A histidine perched on a loop, just ahead of a helix that opens with proline, is the landmark of this site. It belongs to our target, a bacterial HTH arsR-type domain-containing protein, which is paired here with a 71-residue minibinder. Every structure and binding effect below is a computed guess, presumably reasonable but never measured.

The target: MAVHKKEAFSQAEQDLAAFAKALAHPARIAILKVLAEKCECICGEIVEILPLAQSTVSQHLKELKEAGLISGSIDGPRSCYCINYEAFKKMGSSFQGLMDAMKDPGTKCC

The starting binder: GVEEYERRYRAIERMVNNGEGSLVDQFQAALFFALELDAAERAERSAENRRRIRELFERLGRLLERLEAQQ

Here is the predicted structure of the unmutated complex.
């Protein structure tokens, strides 16, 4: 498959950028770590019970869901949130590719 | 019991007020406890204790809002 020219970003680059944007908040990282620690989907009315925490947590869950990092419904009287492990596996591979490109050449380029 | 939840709430509040741990640590502690309080409220048979647990849940929500505002 031909790589897109530099004037058009590849889908992989766009996906990686969206992934990074979704993770660019400490609360969203914390939410993901809590979900991962539970090792299962979390169901409850936590988003709907704490008005102030609800608005904060609800917005972060929405950001994570729109980025494809979690799945579930956040609109019903009961909300269930599950980590999308396949999305993280895919993005982990993409991120490794970026890191590989950043290898220190060992010469004095600057 | 509910008294233990009250002690744990105050510990998290102190952690936030004193800046103990990273911001991720503070968010994670508060979020995890909120989930625990929700489950405890659902399992609690005493109407008065359910009310006390809900009050802690709401206070924790306000603490989360303070953390968010620091961003």
């Amino acid at each position: 498959m031909a790589v897109h020219k530099k004037e058009a970003f590849s889908q992989a680059e766009q996906d990686l950028a969206a992934f990074a944007k979704a993770l660019a908040h400490p609360a969203r990282i914390a939410i993901l770590k809590v979900l991962a620690e539970k090792c299962e989907c979390i169901c409850g009315e936590i988003v709907e019970i704490l008005p102030l925490a609800q608005s904060t947590v609800s917005q972060h869950l929405k950001e994570l869901k729109e980025a494809g990092l979690i799945s579930g419904s956040i609109d019903g009287p009961r909300s269930c949130y599950c980590i999308n492990y396949e999305a993280f596996k895919k993005m982990g591979s993409s991120f490794q590719g970026l890191m590989d490109a950043m290898k220190d050449p060992g010469t004095k380029c600057c | 019991g509910v008294e233990e939840y009250e002690r744990r709430y105050r510990a998290i509040e102190r952690m936030v007020n004193n800046g103990e741990g990273s911001l991720v640590d503070q968010f994670q502690a508060a979020l995890f406890f909120a989930l625990e309080l929700d489950a405890a409220e659902r399992a609690e048979r005493s109407a008065e204790n359910r009310r006390r647990i809900r009050e802690l849940f709401e206070r924790l929500g306000r603490l989360l809002e303070r953390l968010e505002a620091q961003q």

Each mutant is built from the best binder so far, the working design, and compared with it. Swaps are always in the binder.

The starting binder has no reliable placement on the target, so Gln28, in helix 2, has no clear partners. How does Gln28Trp stack up?

Result: Behind, in predicted binding. The mutant cannot be placed reliably either, so contacts offer no explanation.

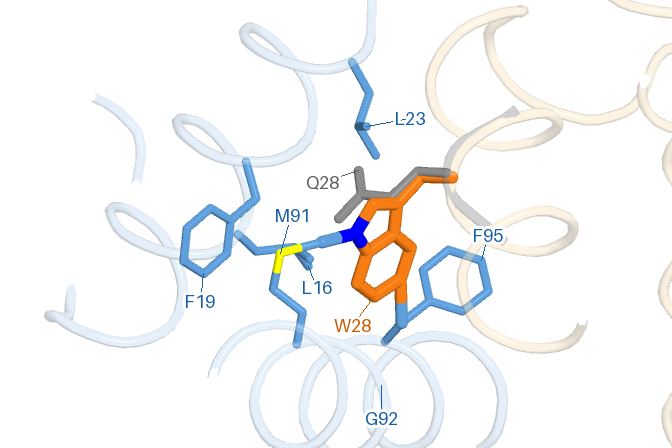
Gln28Trp, with the old binder overlaid on the new pose, shows the old side chain in gray, the new in orange, and target residues including Phe19, Leu23 and Phe95 in blue. The close-ups each come from a single predicted structure, whose polar contacts are dashed; the text follows the consensus of the predictions, so the two can differ.

Binder Phe27 in helix 2 and Glu65 in helix 3 also lack clear partners. Does Phe27Ala with Glu65Ile strengthen or weaken the complex?

Result: It weakens the modelled complex. Placement remains uncertain, and so does the cause.

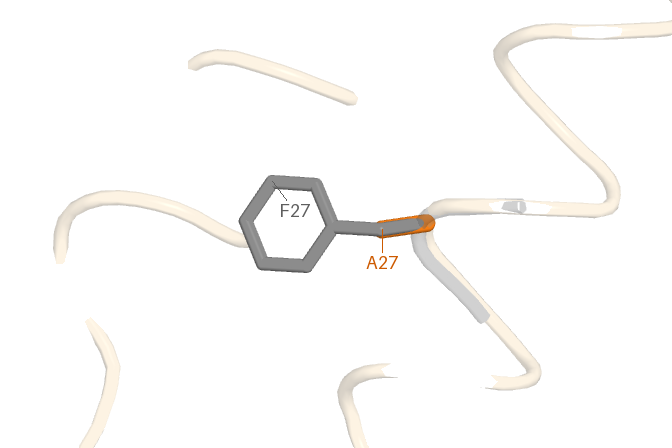
Phe27Ala, with the old binder overlaid on the new pose and no target residue close enough to draw.

Asp38Arg in helix 2 and Leu64Trp in helix 3 replace residues with no dependable contacts. Before we order this pair, does it hurt binding?

Result: No, it is predicted to help greatly, and this becomes the working design. Binder Arg38 lies against target Glu45 and forms a salt bridge with target Glu48. Binder Trp64 rests on target Ala27, Ala53 and Val57 and hydrogen bonds to Thr56. A positive charge plausibly suits the acidic patch, and a broad ring the nonpolar one, though neither swap is tested alone.

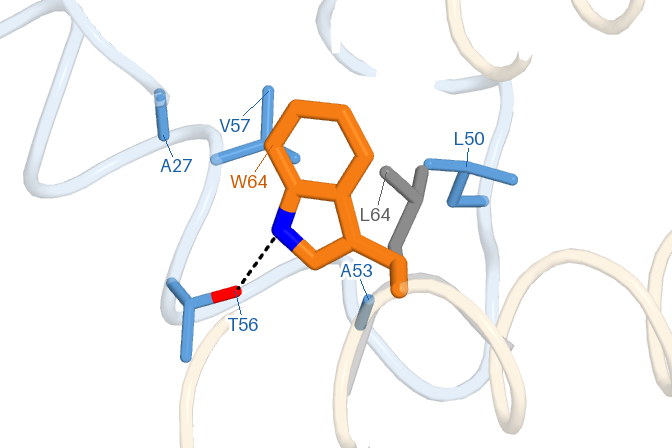
Leu64Trp beside target Ala27, Leu50, Ala53, Thr56 and Val57.

Consider Gln28Tyr, replacing a glutamine that now touches target Lys33 and hydrogen bonds to Glu37. Does it raise, lower or preserve binding?

Result: It lowers predicted binding sharply, and the binder's placement becomes uncertain. Tryptophan also fares poorly here, suggesting that bulky rings are unwelcome.

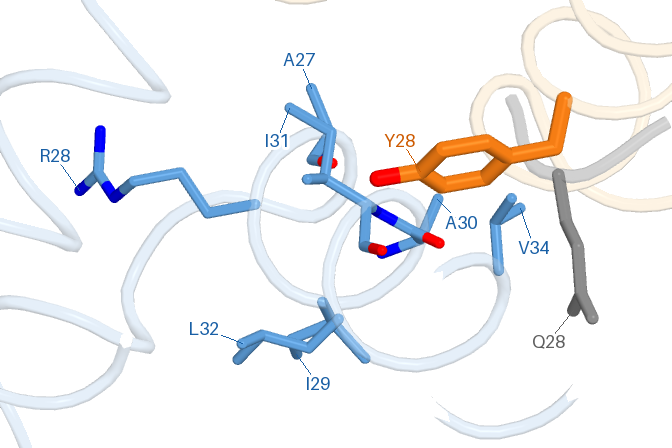
Gln28Tyr overlaid on the earlier pose, near target Ala30, Ile31 and Val34.

Binder Leu23, in helix 2, leans on target Pro26, and binder Phe57, in helix 3, on target Ile49. How does Leu23Phe with Phe57Met compare with the working design?

Result: Far behind in the prediction, with no trustworthy binding arrangement. Both swaps stay hydrophobic, so shape may be the trouble at either position.

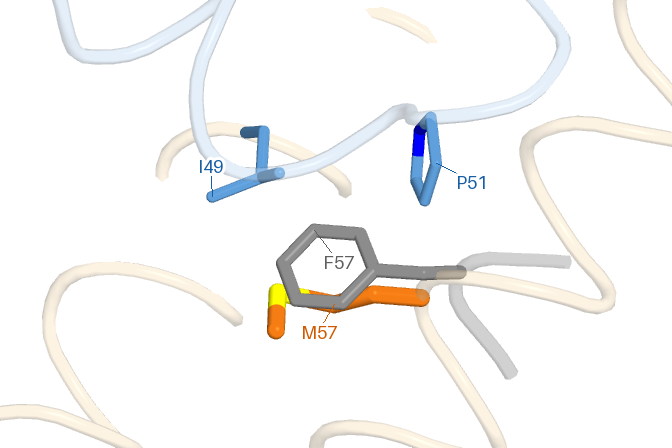
Phe57Met beside target Ile49 and Pro51.

In helix 2, binder Arg42 forms a salt bridge with target Glu45. Does Arg42Phe strengthen or weaken the complex?

Result: It greatly weakens the predicted complex, leaving its geometry in doubt. Phenylalanine cannot pair with a charge and is probably a poor neighbor for this acidic patch.

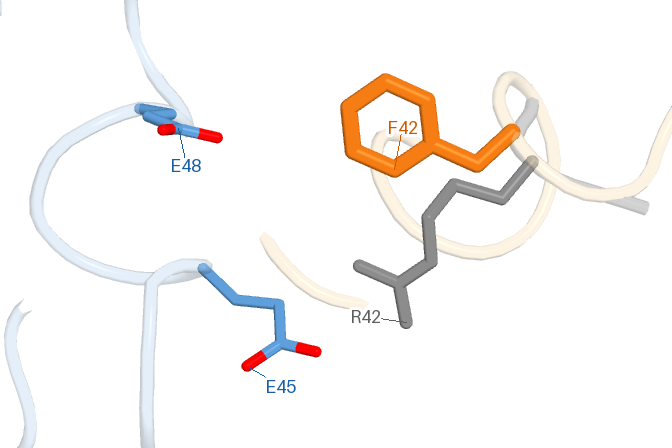
Arg42Phe overlaid on the earlier pose, near target Glu45 and Glu48.

Phe32Ser removes a helix 2 ring that lies against target Val34 and Glu37. If we order it, should we expect binding to suffer?

Result: No, predicted binding improves, and the swap joins the working design. Serine only grazes those residues, while binder Gln28 gains a hydrogen bond to target Lys33. A small polar group may suit this partly charged edge better than a greasy ring.

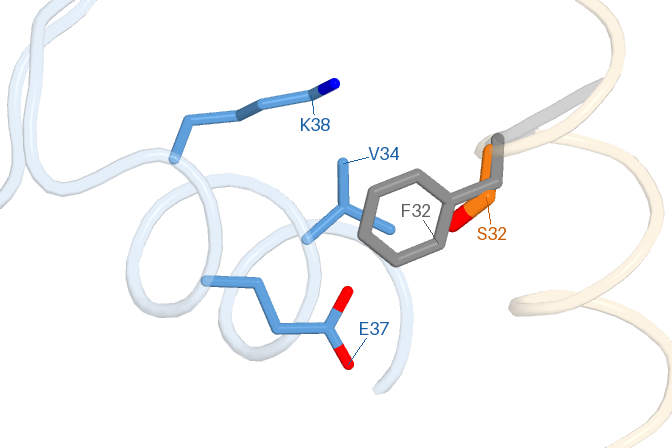
Phe32Ser beside target Val34, Glu37 and Lys38.

Consider Phe57Arg with Glu58Arg, in helix 3. The phenylalanine now just brushes target Ile49 and Leu50, and the glutamate skims target Leu52. Does binding rise, fall or hold?

Result: It rises in the prediction, and both swaps are kept. Binder Arg57 hydrogen bonds to the backbone of target Glu48, both arginines rest on target Pro51, and binder Arg58 also covers target Leu52. Binder Arg38 gains a hydrogen bond to the backbone of target Cys43. Long side chains with polar tips seem to fit this target loop.

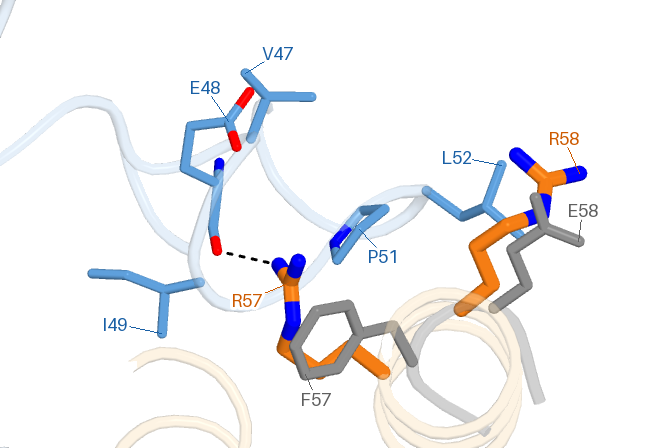
Phe57Arg and Glu58Arg beside target Glu48, Ile49, Pro51 and Leu52.

Along helix 2, binder Leu31 meets target Ile31 and Val34, while binder Ala34 meets target Ile49 and Leu50. Where does Leu31Gln with Ala34Met stand?

Result: Far behind on computed binding, with no dependable placement. Glutamine may bring polarity into a greasy patch, methionine may crowd a snug spot, or both.

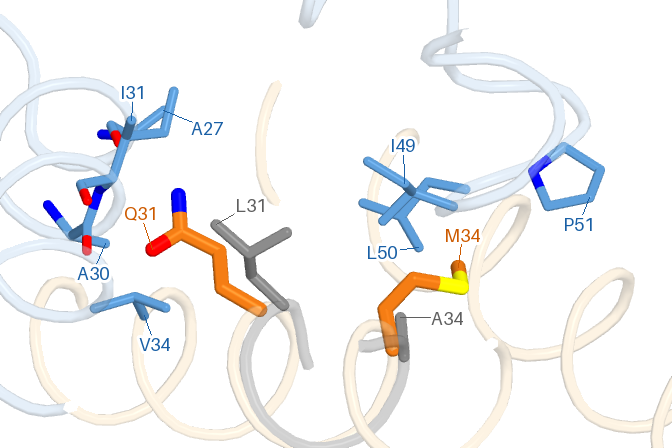
Leu31Gln and Ala34Met overlaid on the earlier pose, near target Ile31, Val34, Ile49 and Leu50.

Binder Val24, in helix 2, nestles against target Pro26, Ile29 and Ala30, and binder Ser32 grazes target Val34 and Lys38. Does Val24Ser with Ser32Asp tighten or loosen the complex?

Result: It loosens the modelled complex. The new serine loses target Ala30, and the aspartate sits near the like charge of target Glu37. Either could be costly. Binder Leu35 also trades target Ile49 for Lys38, and binder Arg58 leaves target Pro51.

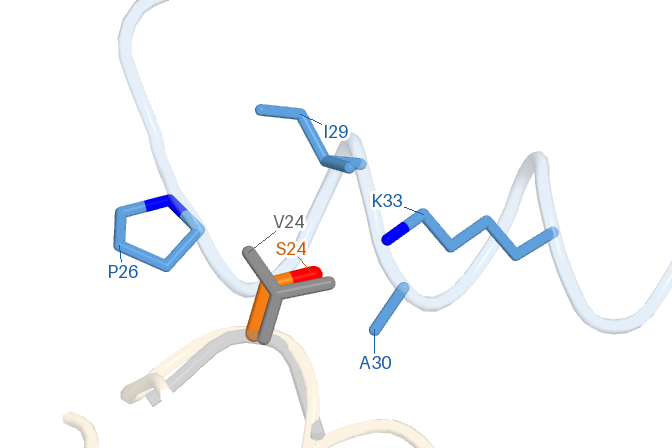
Val24Ser beside target Pro26, Ile29, Ala30 and Lys33.

Ser32Arg with Ala34Gly changes that same lightly engaged serine and the alanine facing target Ile49 and Leu50. Before it goes on the order sheet, does it hurt?

Result: Yes, predicted binding suffers. The arginine makes a salt bridge with target Glu37, but glycine hardly reaches the alanine's partners, and among other shifts binder Arg38 loses its bond to target Cys43. Losing a methyl group and loosening the helix may outweigh the new bridge, though the swaps cannot be separated.

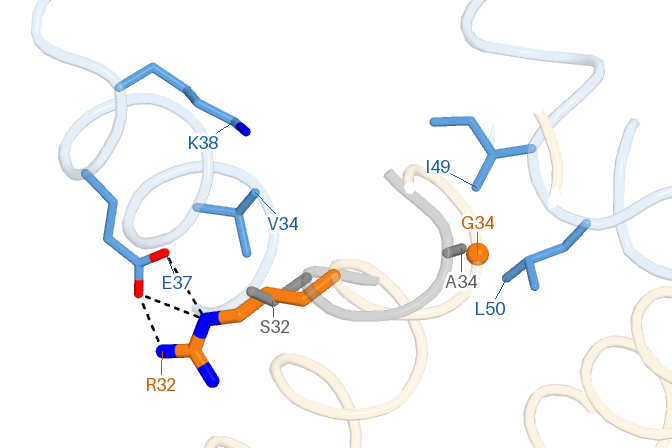
Ser32Arg and Ala34Gly beside target Glu37, Ile49 and Leu50.

Take Leu60Met with Glu68Lys, in helix 3. The leucine skims target Leu50, while the glutamate hydrogen bonds to target His25 and His60 and touches Thr56. Is binding raised, lowered or preserved?

Result: Lowered steeply, the prediction says. Methionine keeps the same faint contact, but lysine retains only target Thr56. Losing both histidine bonds is the likelier cause, although it is not isolated.

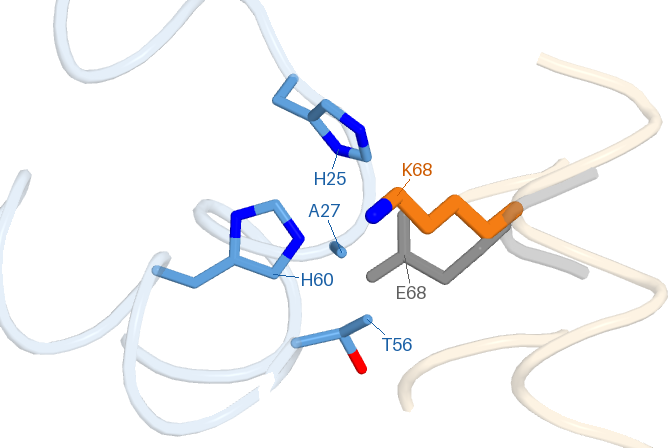
Glu68Lys beside target His25, Thr56 and His60.

Val24Trp enlarges the residue that sits on target Pro26, Ile29 and Ala30. How does it measure up to the working design?

Result: Far behind in predicted binding. Tryptophan keeps target Pro26 and Ile29 but, like serine, loses Ala30, and binder Arg58 again leaves target Pro51. Valine's compact nonpolar shape seems the better match.

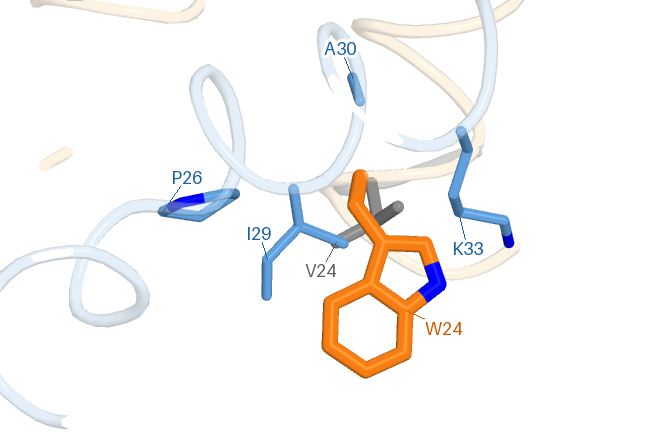
Val24Trp beside target Pro26, Ile29, Ala30 and Lys33.

Binder Arg57 bonds to the backbone of target Glu48 and rests on target Pro51. Does Arg57Gln strengthen or weaken the complex?

Result: Neither, as modelled, so arginine stays. Glutamine makes both contacts, suggesting that reach and a hydrogen bond donor matter more here than charge.

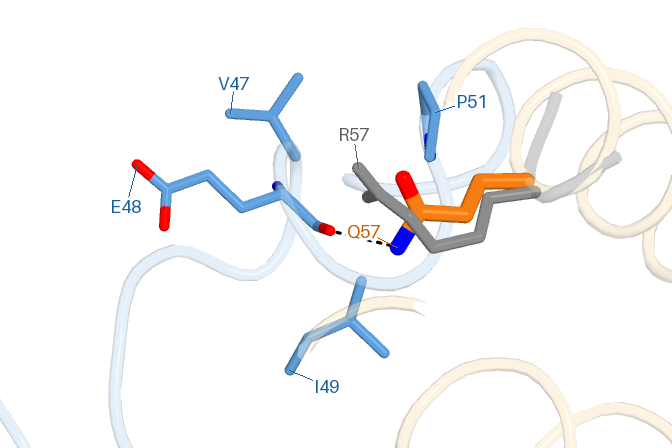
Arg57Gln beside target Glu48, Ile49 and Pro51.

Leu60Pro replaces the helix 3 leucine that skims target Leu50. Would ordering it cost us binding?

Result: No, it is predicted to be essentially neutral, and leucine stays. Proline keeps the glancing contact. Binder Arg57 gains a salt bridge with target Glu48, while binder Ala34 and Arg58 lose target Leu50 and Pro51, respectively. These shifts may cancel, though proline usually disrupts helices and deserves caution.

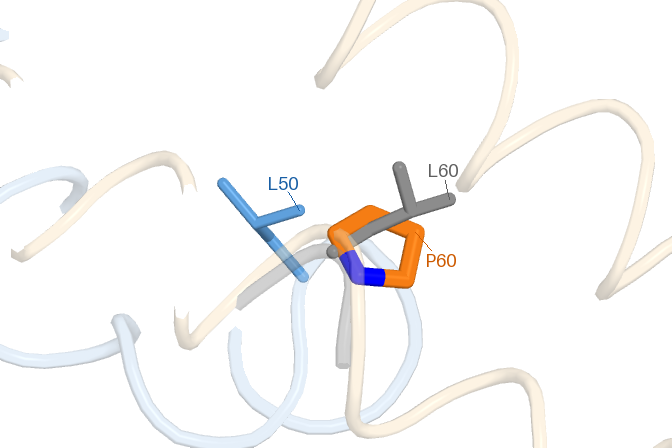
Leu60Pro beside target Leu50.

Consider Leu31Lys with Gln71Phe. The leucine contacts target Ile31 and Val34, and the glutamine, at the binder's tail, touches target His25 and Pro26. Does binding rise, fall or hold?

Result: Predicted binding falls heavily, and the binder cannot be placed with confidence. A charge in the hydrophobic patch is a plausible culprit, but the tail swap may contribute.

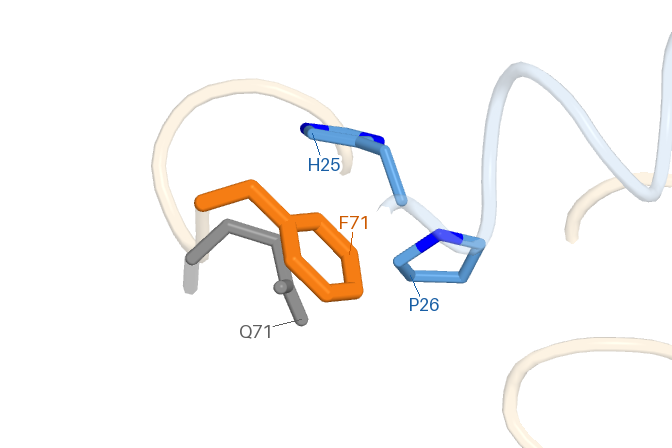
Gln71Phe overlaid on the earlier pose, near target His25 and Pro26.

Binder Arg58 lies along target Pro51 and Leu52, and binder Glu68 bonds to target His25 and His60. How does Arg58Met with Glu68Gln stack up?

Result: Behind on computed binding. Methionine keeps the packing and glutamine both hydrogen bonds, though it no longer presses against target His60. Each swap removes a charge, which may matter, but the contacts explain little.

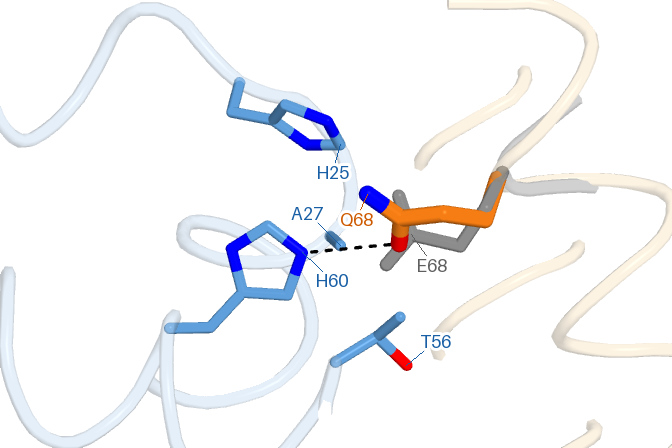
Glu68Gln beside target His25, Thr56 and His60.

Binder Leu31 spans target Ile31 and Val34, whereas binder Leu60 hardly reaches target Leu50. Does Leu31Val with Leu60Phe strengthen or weaken the complex?

Result: It weakens the predicted complex severely. Phenylalanine settles onto target Leu50, but valine loses target Ile31 and binder Arg58 loses target Pro51. Valine may be too short, or the ring may push its neighbors out of place.

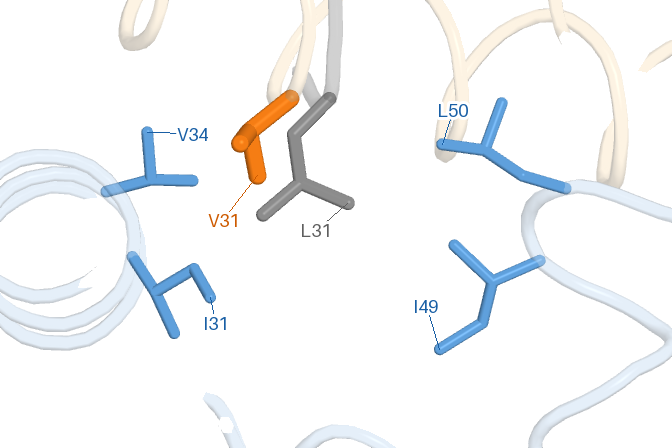
Leu31Val beside target Ile31, Val34, Ile49 and Leu50.

Binder Glu65 touches target Ala53 and hydrogen bonds to Thr56, while binder Glu68 links target His25 and His60. Before we order Glu65Asp with Glu68Asp, does it hurt binding?

Result: Yes, binding is expected to suffer. The hydrogen bonds survive, and binder Asp68 adds one to target Thr56, but binder Asp65 loses target Ala53. With charge unchanged, glutamate's extra length probably helps at one or both positions.

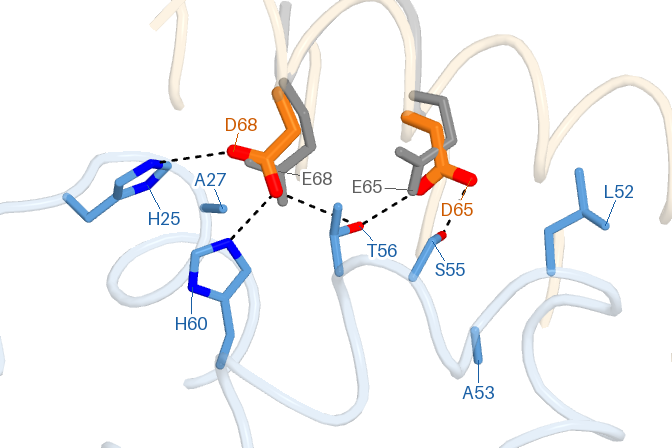
Glu65Asp and Glu68Asp beside target His25, Ala53, Thr56 and His60.

The best design overall carries Phe32Ser, Asp38Arg, Phe57Arg, Glu58Arg and Leu64Trp. It is predicted to bind far better than the start, with a confidently modelled interface.

Its sequence: GVEEYERRYRAIERMVNNGEGSLVDQFQAALSFALELRAAERAERSAENRRRIRELRRRLGRLWERLEAQQ

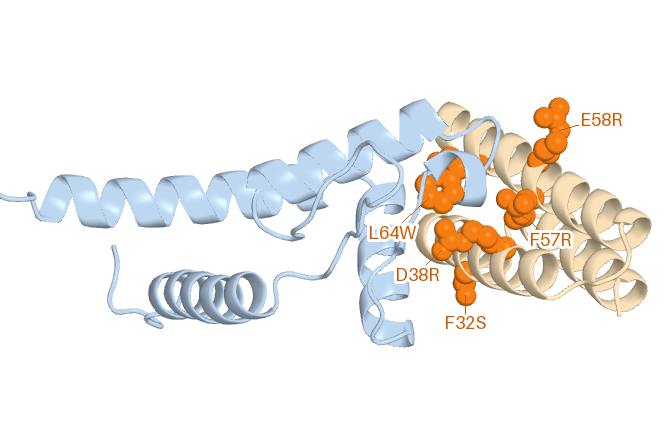
The whole final complex, with the target pale blue, the binder pale orange and side chains that differ from the start as orange spheres.

So what does this target want? The predictions favor a hydrophobic center built from two binder helices. Helix 2 offers compact Val24 to target Pro26, Ile29 and Ala30, Leu31 to target Ile31 and Val34, and small Ala34 to target Ile49 and Leu50. Helix 3 lays the broad Trp64 ring across target Ala27, Ile31, Leu50, Ala53 and Val57.

Around that center, they favor long polar side chains: arginines at binder positions 38 and 42 toward the target's acidic patch, arginine or glutamine at 57, arginine at 58 along the target loop, and glutamates at 65 and 68 toward target Thr56 and the two histidines. Glutamine suits binder position 28, and a small serine suits 32.

They argue against aromatic rings at binder positions 24, 28, 32 and 42. More tentatively, since the evidence comes from paired swaps, they also disfavor polar or shorter residues at 31, resizing the alanine at 34, an acid at 32 and a positive charge at 68.